The target was a CBM-cenC domain-containing protein from an unclassified Bacteroidota bacterium, possibly a single domain of it. The site combined a strand surface and its flanking loops with a hydrophobic helical stretch near the N-terminus.

Target sequence: MKRLLFFIAPAIMLYACSNSTQSPAADGNTADETSQINENQMVIETDMENVASLPSYWINHSAVVKMEAVQAKSGQHSSKLDTEKLYSLTFRETFSNINAKLPKRVVVNGWYYFAEPNEKAGMVMDINENNVSYIWKAYNFASVDPTMNQWNEFTAYFTIDKPIKPEHQIKLFASGNGKVVYLDDFKITFEY

Starting binder, a three-helix miniprotein of 63 residues: MSDWERDLARGNVRLSFRKLLRARRNGASEEEEKEFREAVSYALPVGVSVDDIISIVEEVLSE

The predicted pose of the binder on its target:
């Protein structure tokens, strides 16, 4: 029993203690790279191909695998979640590195493939202050009765209903619960 | 937070701790420790209590 506290205490202390682990993509702000940006929106997307070449705000590259038994939604690669990989390819960036303005809503569009029945996988938005979660929201993929063994499109709408700051960091990722799920073709829209 | 969001977070704590125990038996666990800490850090905001996390860890240890 007391050994369990040794395992948990460091994780809880890290969560409770803010640190200034900065992950700016000083050279990776894609707002300047896309022709889809207008004054009120910025769009960032990935088809999960060539992950080593993606801007630095795409993390957790090891979630991306070359597809074998299941054909990728696009190209040859997708994120695979299972008992060994809990989180998909993840967008992580500080708001000030994304845009001078702060978004009112974040919309994530993408595709998922359930290889087995799954009621727990979803898309997550986590906005944190000093590595402590400040806004946490999720969209359940099963909320719309998806079809097994095919690609299903999702659109997750994350309204930001508390004040945020330029130094806050946003993470966007899919999370599974040990069952096999494939994710592909993420498109993130920041609405200003 | 919904019951589904808490269940997802609990599941990830359970799975990451299972991975951590396996990795510790094999002697190299730094990445699994980080992943477990992240799973716990995501669980707390959605209302998974410290007591729930301890219970999950105890269940896995008794497997």
């Amino acid at each position: 029993m007391k050994r369990l506290l040794f395992f948990i205490a460091p994780a809880i202390m890290l969560y409770a203690c803010s640190n200034s682990t900065q992950s700016p993509a000083a050279d990776g702000n894609t707002a300047d790279e896309t022709s889809q940006i207008n004054e009120n929106q910025m769009v960032i997307e990935t088809d999960m191909e060539n992950v080593a070449s993606l801007p630095s705000y795409w993390i957790n590259h090891s979630a991306v695998v070359k597809m074998e038994a299941v054909q990728a939604k696009s190209g040859q690669h997708s994120s695979k979640l299972d008992t060994e990989k809990l989180y998909s390819l993840t967008f992580r960036e500080t708001f000030s590195n994304i845009n001078a303005k702060l978004p009112k809503r974040v919309v994530v569009n993408g595709w998922y493939y359930f290889a087995e029945p799954n009621e727990k996988a979803g898309m997550v938005m986590d906005i944190n202050e000093n590595n402590v979660s400040y806004i946490w929201k999720a969209y359940n993929f099963a909320s719309v009765d998806p079809t097994m063994n095919q690609w299903n499109e999702f659109t997750a709408y994350f309204t930001i209903d508390k004040p945020i700051k330029p130094e806050h960091q946003i993470k966007l990722f899919a999370s599974g619960n040990g069952k096999v799920v494939y994710l592909d073709d993420f498109k993130i829209t920041f609405e200003y | 937070m919904s019951d589904w969001e808490r269940d997802l977070a609990r599941g990830n704590v359970r799975l990451s701790f299972r991975k951590l125990l396996r990795a510790r038996r094999n002697g190299a666990s730094e990445e699994e420790e980080k992943e477990f800490r992240e799973a716990v850090s995501y669980a707390l905001p959605v209302g998974v209590s410290v007591d729930d996390i301890i219970s999950i860890v105890e269940e896995v240890l008794s497997e």

All structures and binding outcomes here were computed, and none was measured. Each mutant was made from the current lead, initially the starting binder, and compared with it. Edits were carried forward only when a mutant became the lead.

## Mutant 1

W4L+G11H+I54W was predicted to be damaging. Binder W4, in helix 1, had lain against target K120, G122 and A138 through N140, hydrogen-bonding to the backbone of E119 and K120. Leucine offers neither the broad ring nor its NH, a plausible cost, but the mutant had no reliable pose and the edits could not be separated.

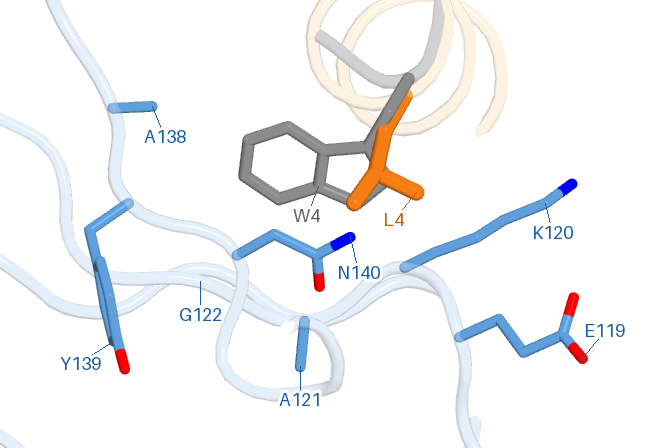
W4L beside target K120 and A138 through N140, with the old side chain gray, the new one orange and target residues blue. Dashes in these pictures mark polar contacts in a single prediction; the text follows the consensus of the predictions, so the two can differ.

## Mutant 2

Predicted affinity was higher with M1H, which became the current lead. The binder's terminal methionine had rested on target W136, whereas histidine only grazed it. The gain may have come from resettling elsewhere: binder L8 reached target W136, K19 reached L86 and E35 reached Y87, although W4 lost its hydrogen bond to K120.

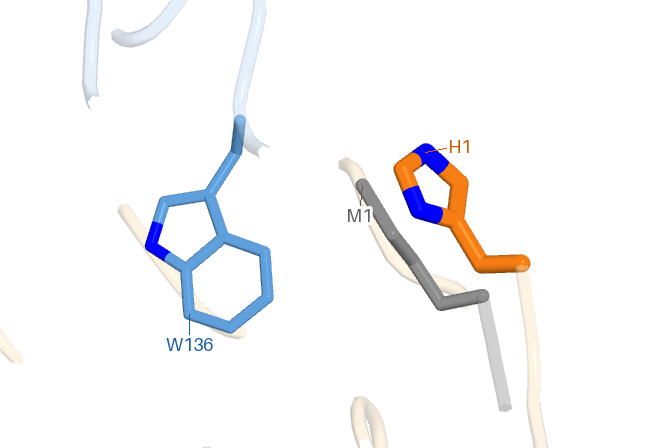
M1H beside target W136.

## Mutant 3

The calculation strongly disfavored L15I+E38K+A39D, and could not place it with confidence. Binder L15 had packed against target L86, N177 and G178, while E38 in helix 2 had paired with target K171. Turning that salt bridge into a meeting of positive charges was a likely liability, though not tested alone.

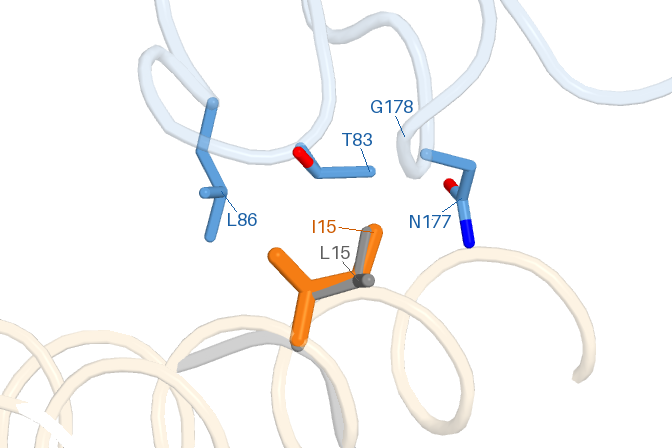
L15I near target L86, N177 and G178.

## Mutant 4

Y42N alone had a large negative predicted effect. The binder tyrosine, in helix 2, had covered target D126, W136 and F173. No dependable pose remained, probably because a short, polar amide could not fill this largely aromatic patch.

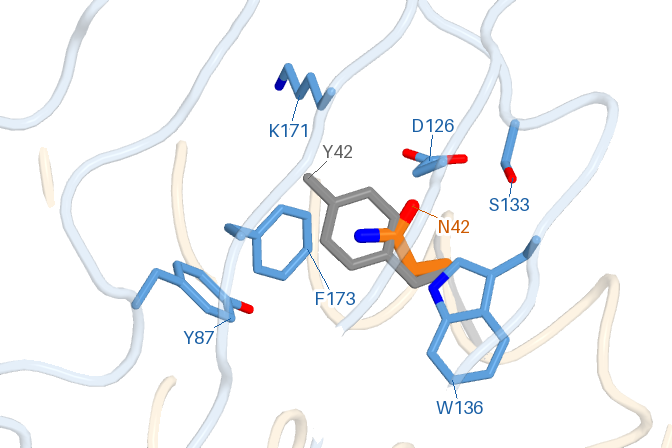
Y42N near target D126, W136 and F173.

## Mutant 5

With E5Q+S16A+R22E, predicted affinity was far lower and the pose uncertain. Binder E5 had touched target W136 and hydrogen-bonded to the A138 backbone, and R22 had formed a salt bridge with target E84. Placing an acid opposite E84 seemed the most suspect of the three edits.

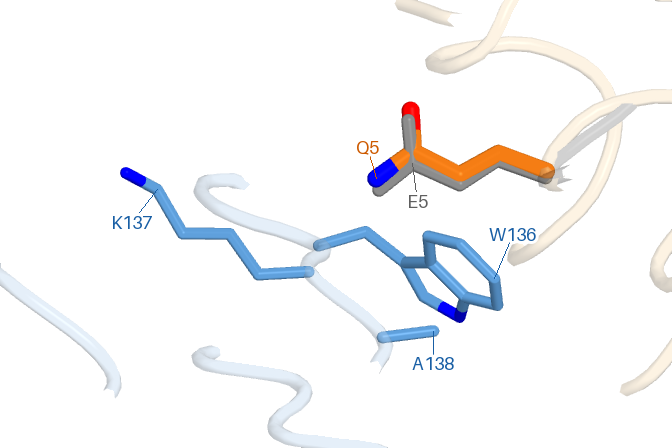
E5Q near target W136, K137 and A138.

## Mutant 6

H1V+W4L+E5M was predicted to be severely damaging and gave no trustworthy pose. It removed both the binder tryptophan lying along target A138 through N140 and the glutamate bonded to the A138 backbone. W4L had now appeared in two disfavored mutants, which was suggestive without isolating it.

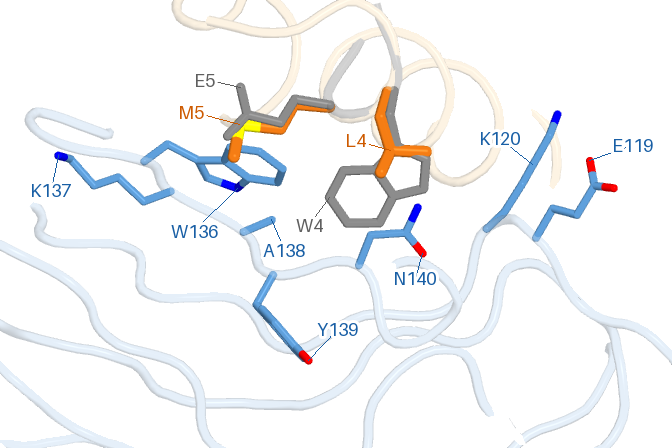
W4L+E5M near target K120, W136 and A138 through N140.

## Mutant 7

The predicted effect of G11Y+S16F+K19N was strongly negative. Binder K19 had reached across target E84 and L86 and hydrogen-bonded to the E84 backbone. Asparagine may have been too short for this, or the new rings may have crowded target N177 and L86; the pose was too uncertain to tell.

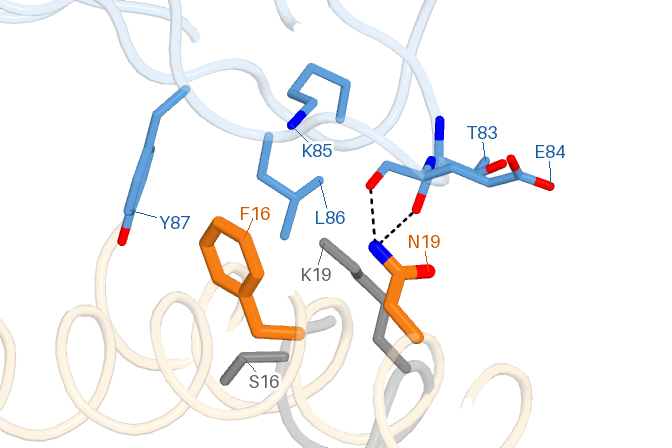
K19N+S16F near the target loop from T83 to Y87.

## Mutant 8

Y42M raised predicted affinity greatly and joined M1H in the current lead. Methionine kept the tyrosine's contacts with target D126, W136 and F173 and also touched Y87, while binder S41 gained a hydrogen bond to the target S133 backbone. Set beside Y42N, this suggested that the patch suited a long, nonpolar side chain, with a flexible one fitting better than a rigid ring.

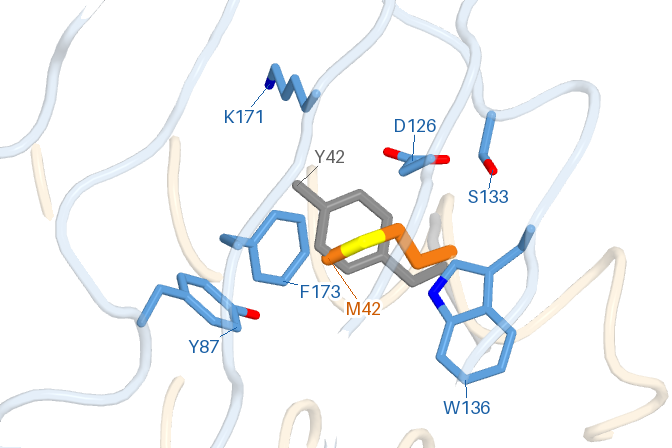
Y42M among target Y87, D126, W136 and F173.

## Mutant 9

E5R+L15Q+K19A was heavily disfavored by the calculation, with no convincing pose. It reversed the binder's charge beside target W136, put an amide where leucine had met target L86 and N177, and removed the lysine bonded to the target E84 backbone. Any of these could have contributed.

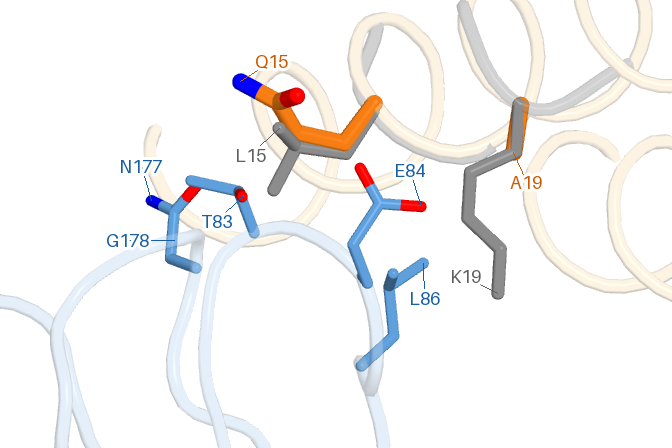
L15Q+K19A near target E84, L86 and N177.

## Mutant 10

L8M+A9L+G11I was predicted to be advantageous, and all three edits entered the current lead. Binder M8 kept the leucine's contacts with target W136 and S175 but traded N177 for V124. The new L9 reached target W136, which alanine had not, and I11 packed on target N177, which glycine had only brushed. Fuller nonpolar coverage from helix 1 probably outweighed a few contacts lost nearby, though no single edit could be credited.

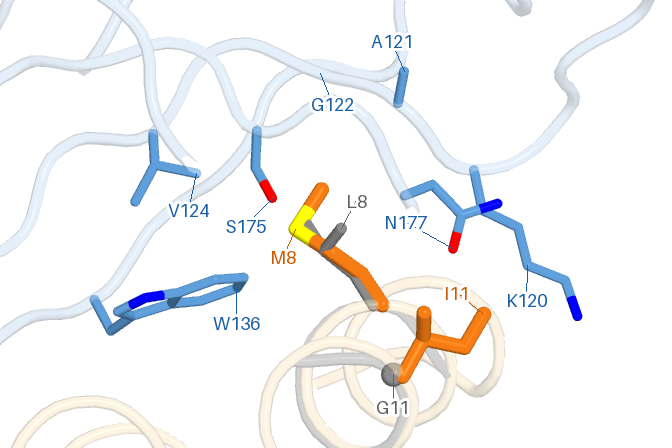
L8M+G11I near target V124, W136, S175 and N177.

## Mutant 11

Predicted affinity fell steeply with W4Q+E35V+F36Y, and the binder could not be positioned reliably. Binder E35 and F36 had been marginal, whereas W4 had spanned target K120 and A138 through N140. Losing that ring was again the likeliest cause.

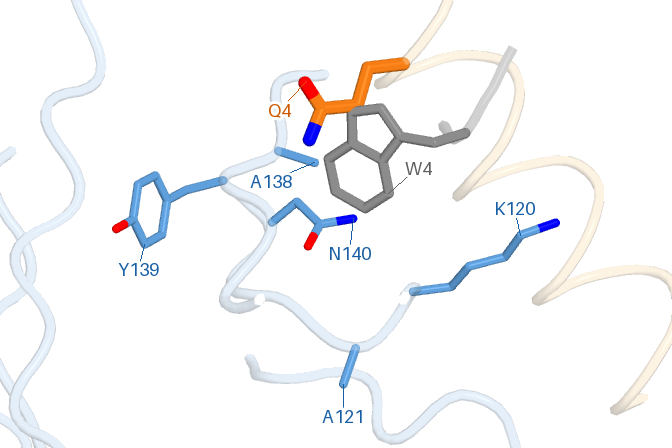
W4Q near target K120, A138, Y139 and N140.

## Mutant 12

For L9F+R22Y+F36M, the predicted effect was large and negative. Tyrosine could not reproduce the salt bridge from binder R22 to target E84, and phenylalanine may have fitted less well than leucine against target W136. Without a credible pose, both remained inferences.

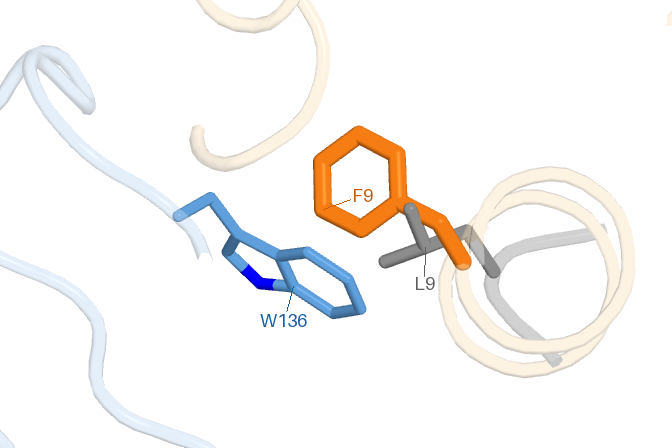
L9F beside target W136.

## Mutant 13

P45K was predicted to be tolerated, with essentially no change, and was not kept. The binder proline in helix 2 had rested on target Y15. Lysine instead lay against target S133 and Y134 and hydrogen-bonded to the Y134 backbone, but came close to the positive K162. Gains and costs apparently cancelled.

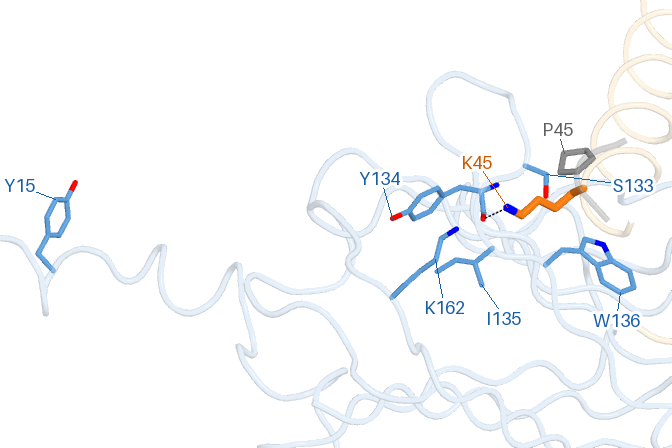
P45K near target Y15, S133, Y134 and K162.

## Mutant 14

The calculation went strongly against L9R+S16D+E35V and left the pose unresolved. Binder S16 and E35 had only skimmed the target loop around L86, whereas L9 had packed on target W136. Exchanging that leucine for a charged residue was one possible cause, and bringing an acid near L86 another.

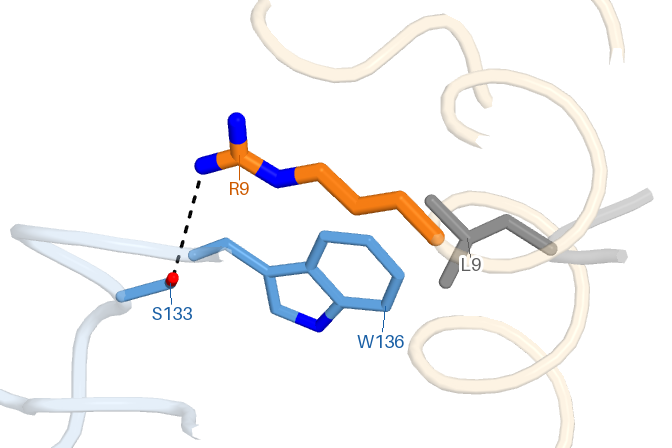
L9R near target S133 and W136.

## Mutant 15

M42T lowered predicted affinity. Threonine still touched target W136 but no longer reached D126 or F173, and binder E38 lost its salt bridge to target K171. As with asparagine, a short side chain seemed unable to span the patch.

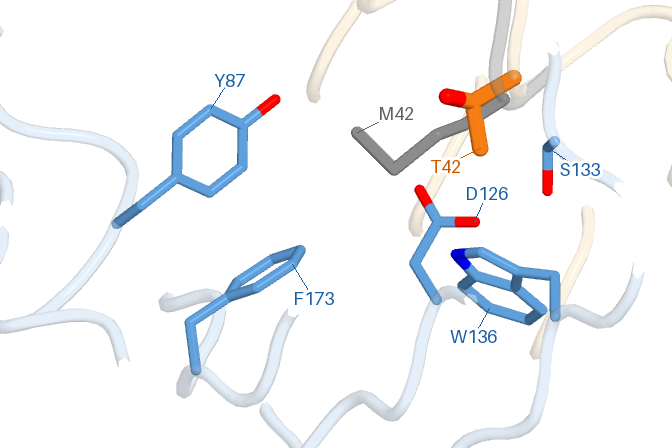
M42T near target D126, W136 and F173.

## Mutant 16

Predicted affinity was much lower for E35Q+E58P+L61F. Binder position 35 stayed at the fringe of target L86 and Y87, but positions 58 and 61, in helix 3, both lost their packing on target L4. Proline may have distorted that helix and loosened its hold on the target's N-terminal stretch.

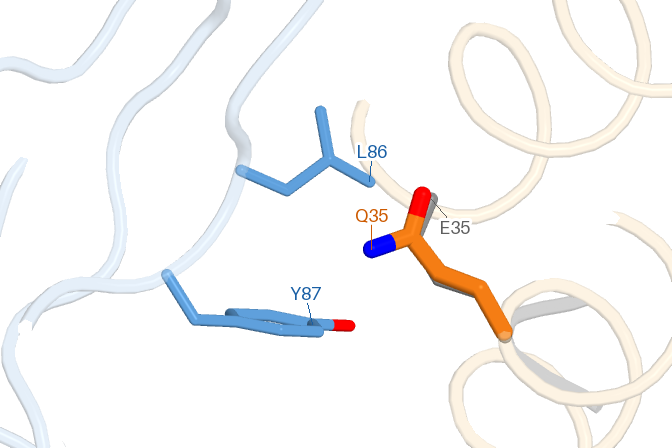
E35Q beside target L86 and Y87.

## Mutant 17

E5F+K19I+S41K was disfavored by the calculation. Binder F5 still met target W136, and K41 gained a hydrogen bond to the target N131 backbone. Binder I19 packed on target E84 but could not hydrogen-bond as lysine had, and M8 slipped off target V124. Those losses may have outweighed the gains.

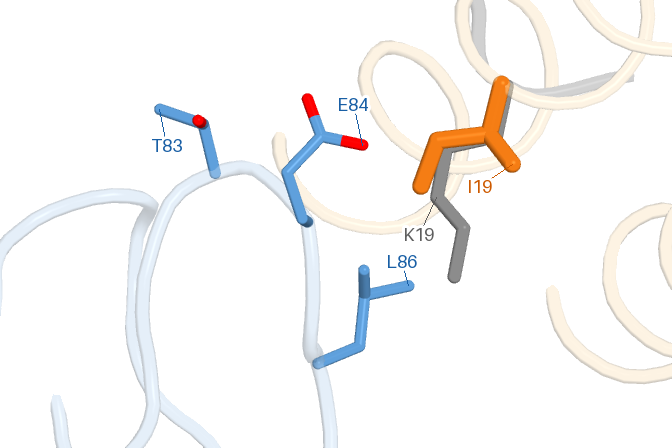
K19I near target T83, E84 and L86.

## Mutant 18

The predicted effect of N12F was negative. The binder asparagine had touched target Y87 and hydrogen-bonded to S175. Phenylalanine packed on Y87, F173 and S175 but gave up that bond, while binder M8 lost target V124 and S175. The larger ring probably displaced its neighbour as well as removing a useful polar contact.

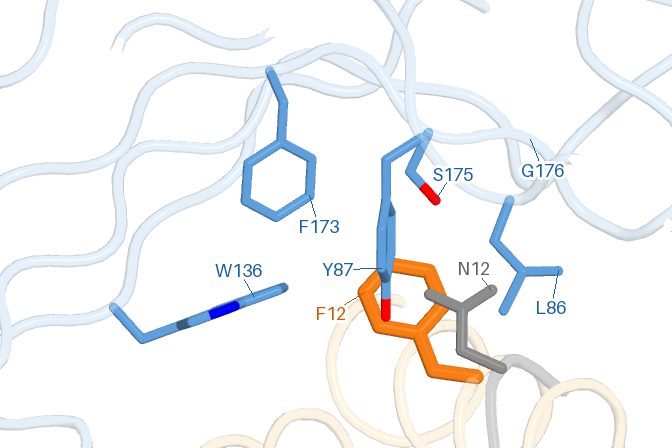
N12F among target Y87, F173 and S175.

## The resulting design

The best design was mutant 10, carrying M1H+L8M+A9L+G11I+Y42M. Its modelled interface was confident, and its predicted affinity was far higher than that of the starting binder.

Final sequence: HSDWERDMLRINVRLSFRKLLRARRNGASEEEEKEFREAVSMALPVGVSVDDIISIVEEVLSE

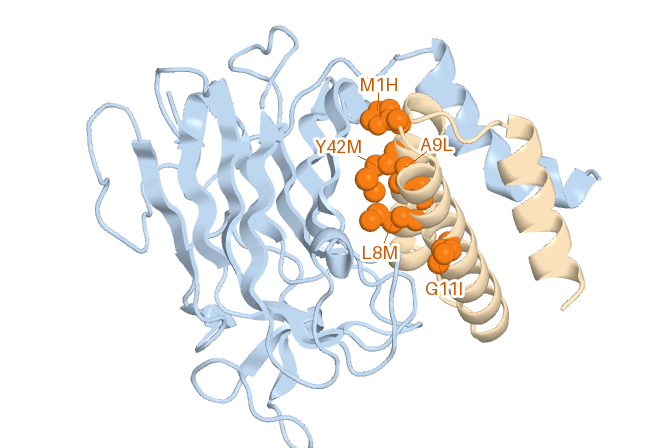
The final complex, with the target pale blue, the binder pale orange and side chains that differ from the start as orange spheres.

## What the target wanted

The predictions favored nonpolar coverage of the target surface around W136 and F173. The clearest evidence came from binder position 42, where methionine beat tyrosine and short polar residues fared poorly. Binder M8, L9 and I11 were favored as a group, covering target V124, W136 and N177. Histidine was preferred to methionine at binder position 1, while position 45 tolerated lysine.

Around this centre, the calculation favored the small hydrogen-bonding N12 over a bulky ring opposite target S175. It also appeared to favor keeping binder W4 along target A138 through N140, L15 against L86, the basic K19 and R22 at E84, and the acidic E38 at K171, although these were only changed alongside other edits. The predictions argued against shortening position 42 and, more tentatively, against shrinking W4, reversing the paired charges, or putting proline into helix 3 where it met the target's N-terminal helix.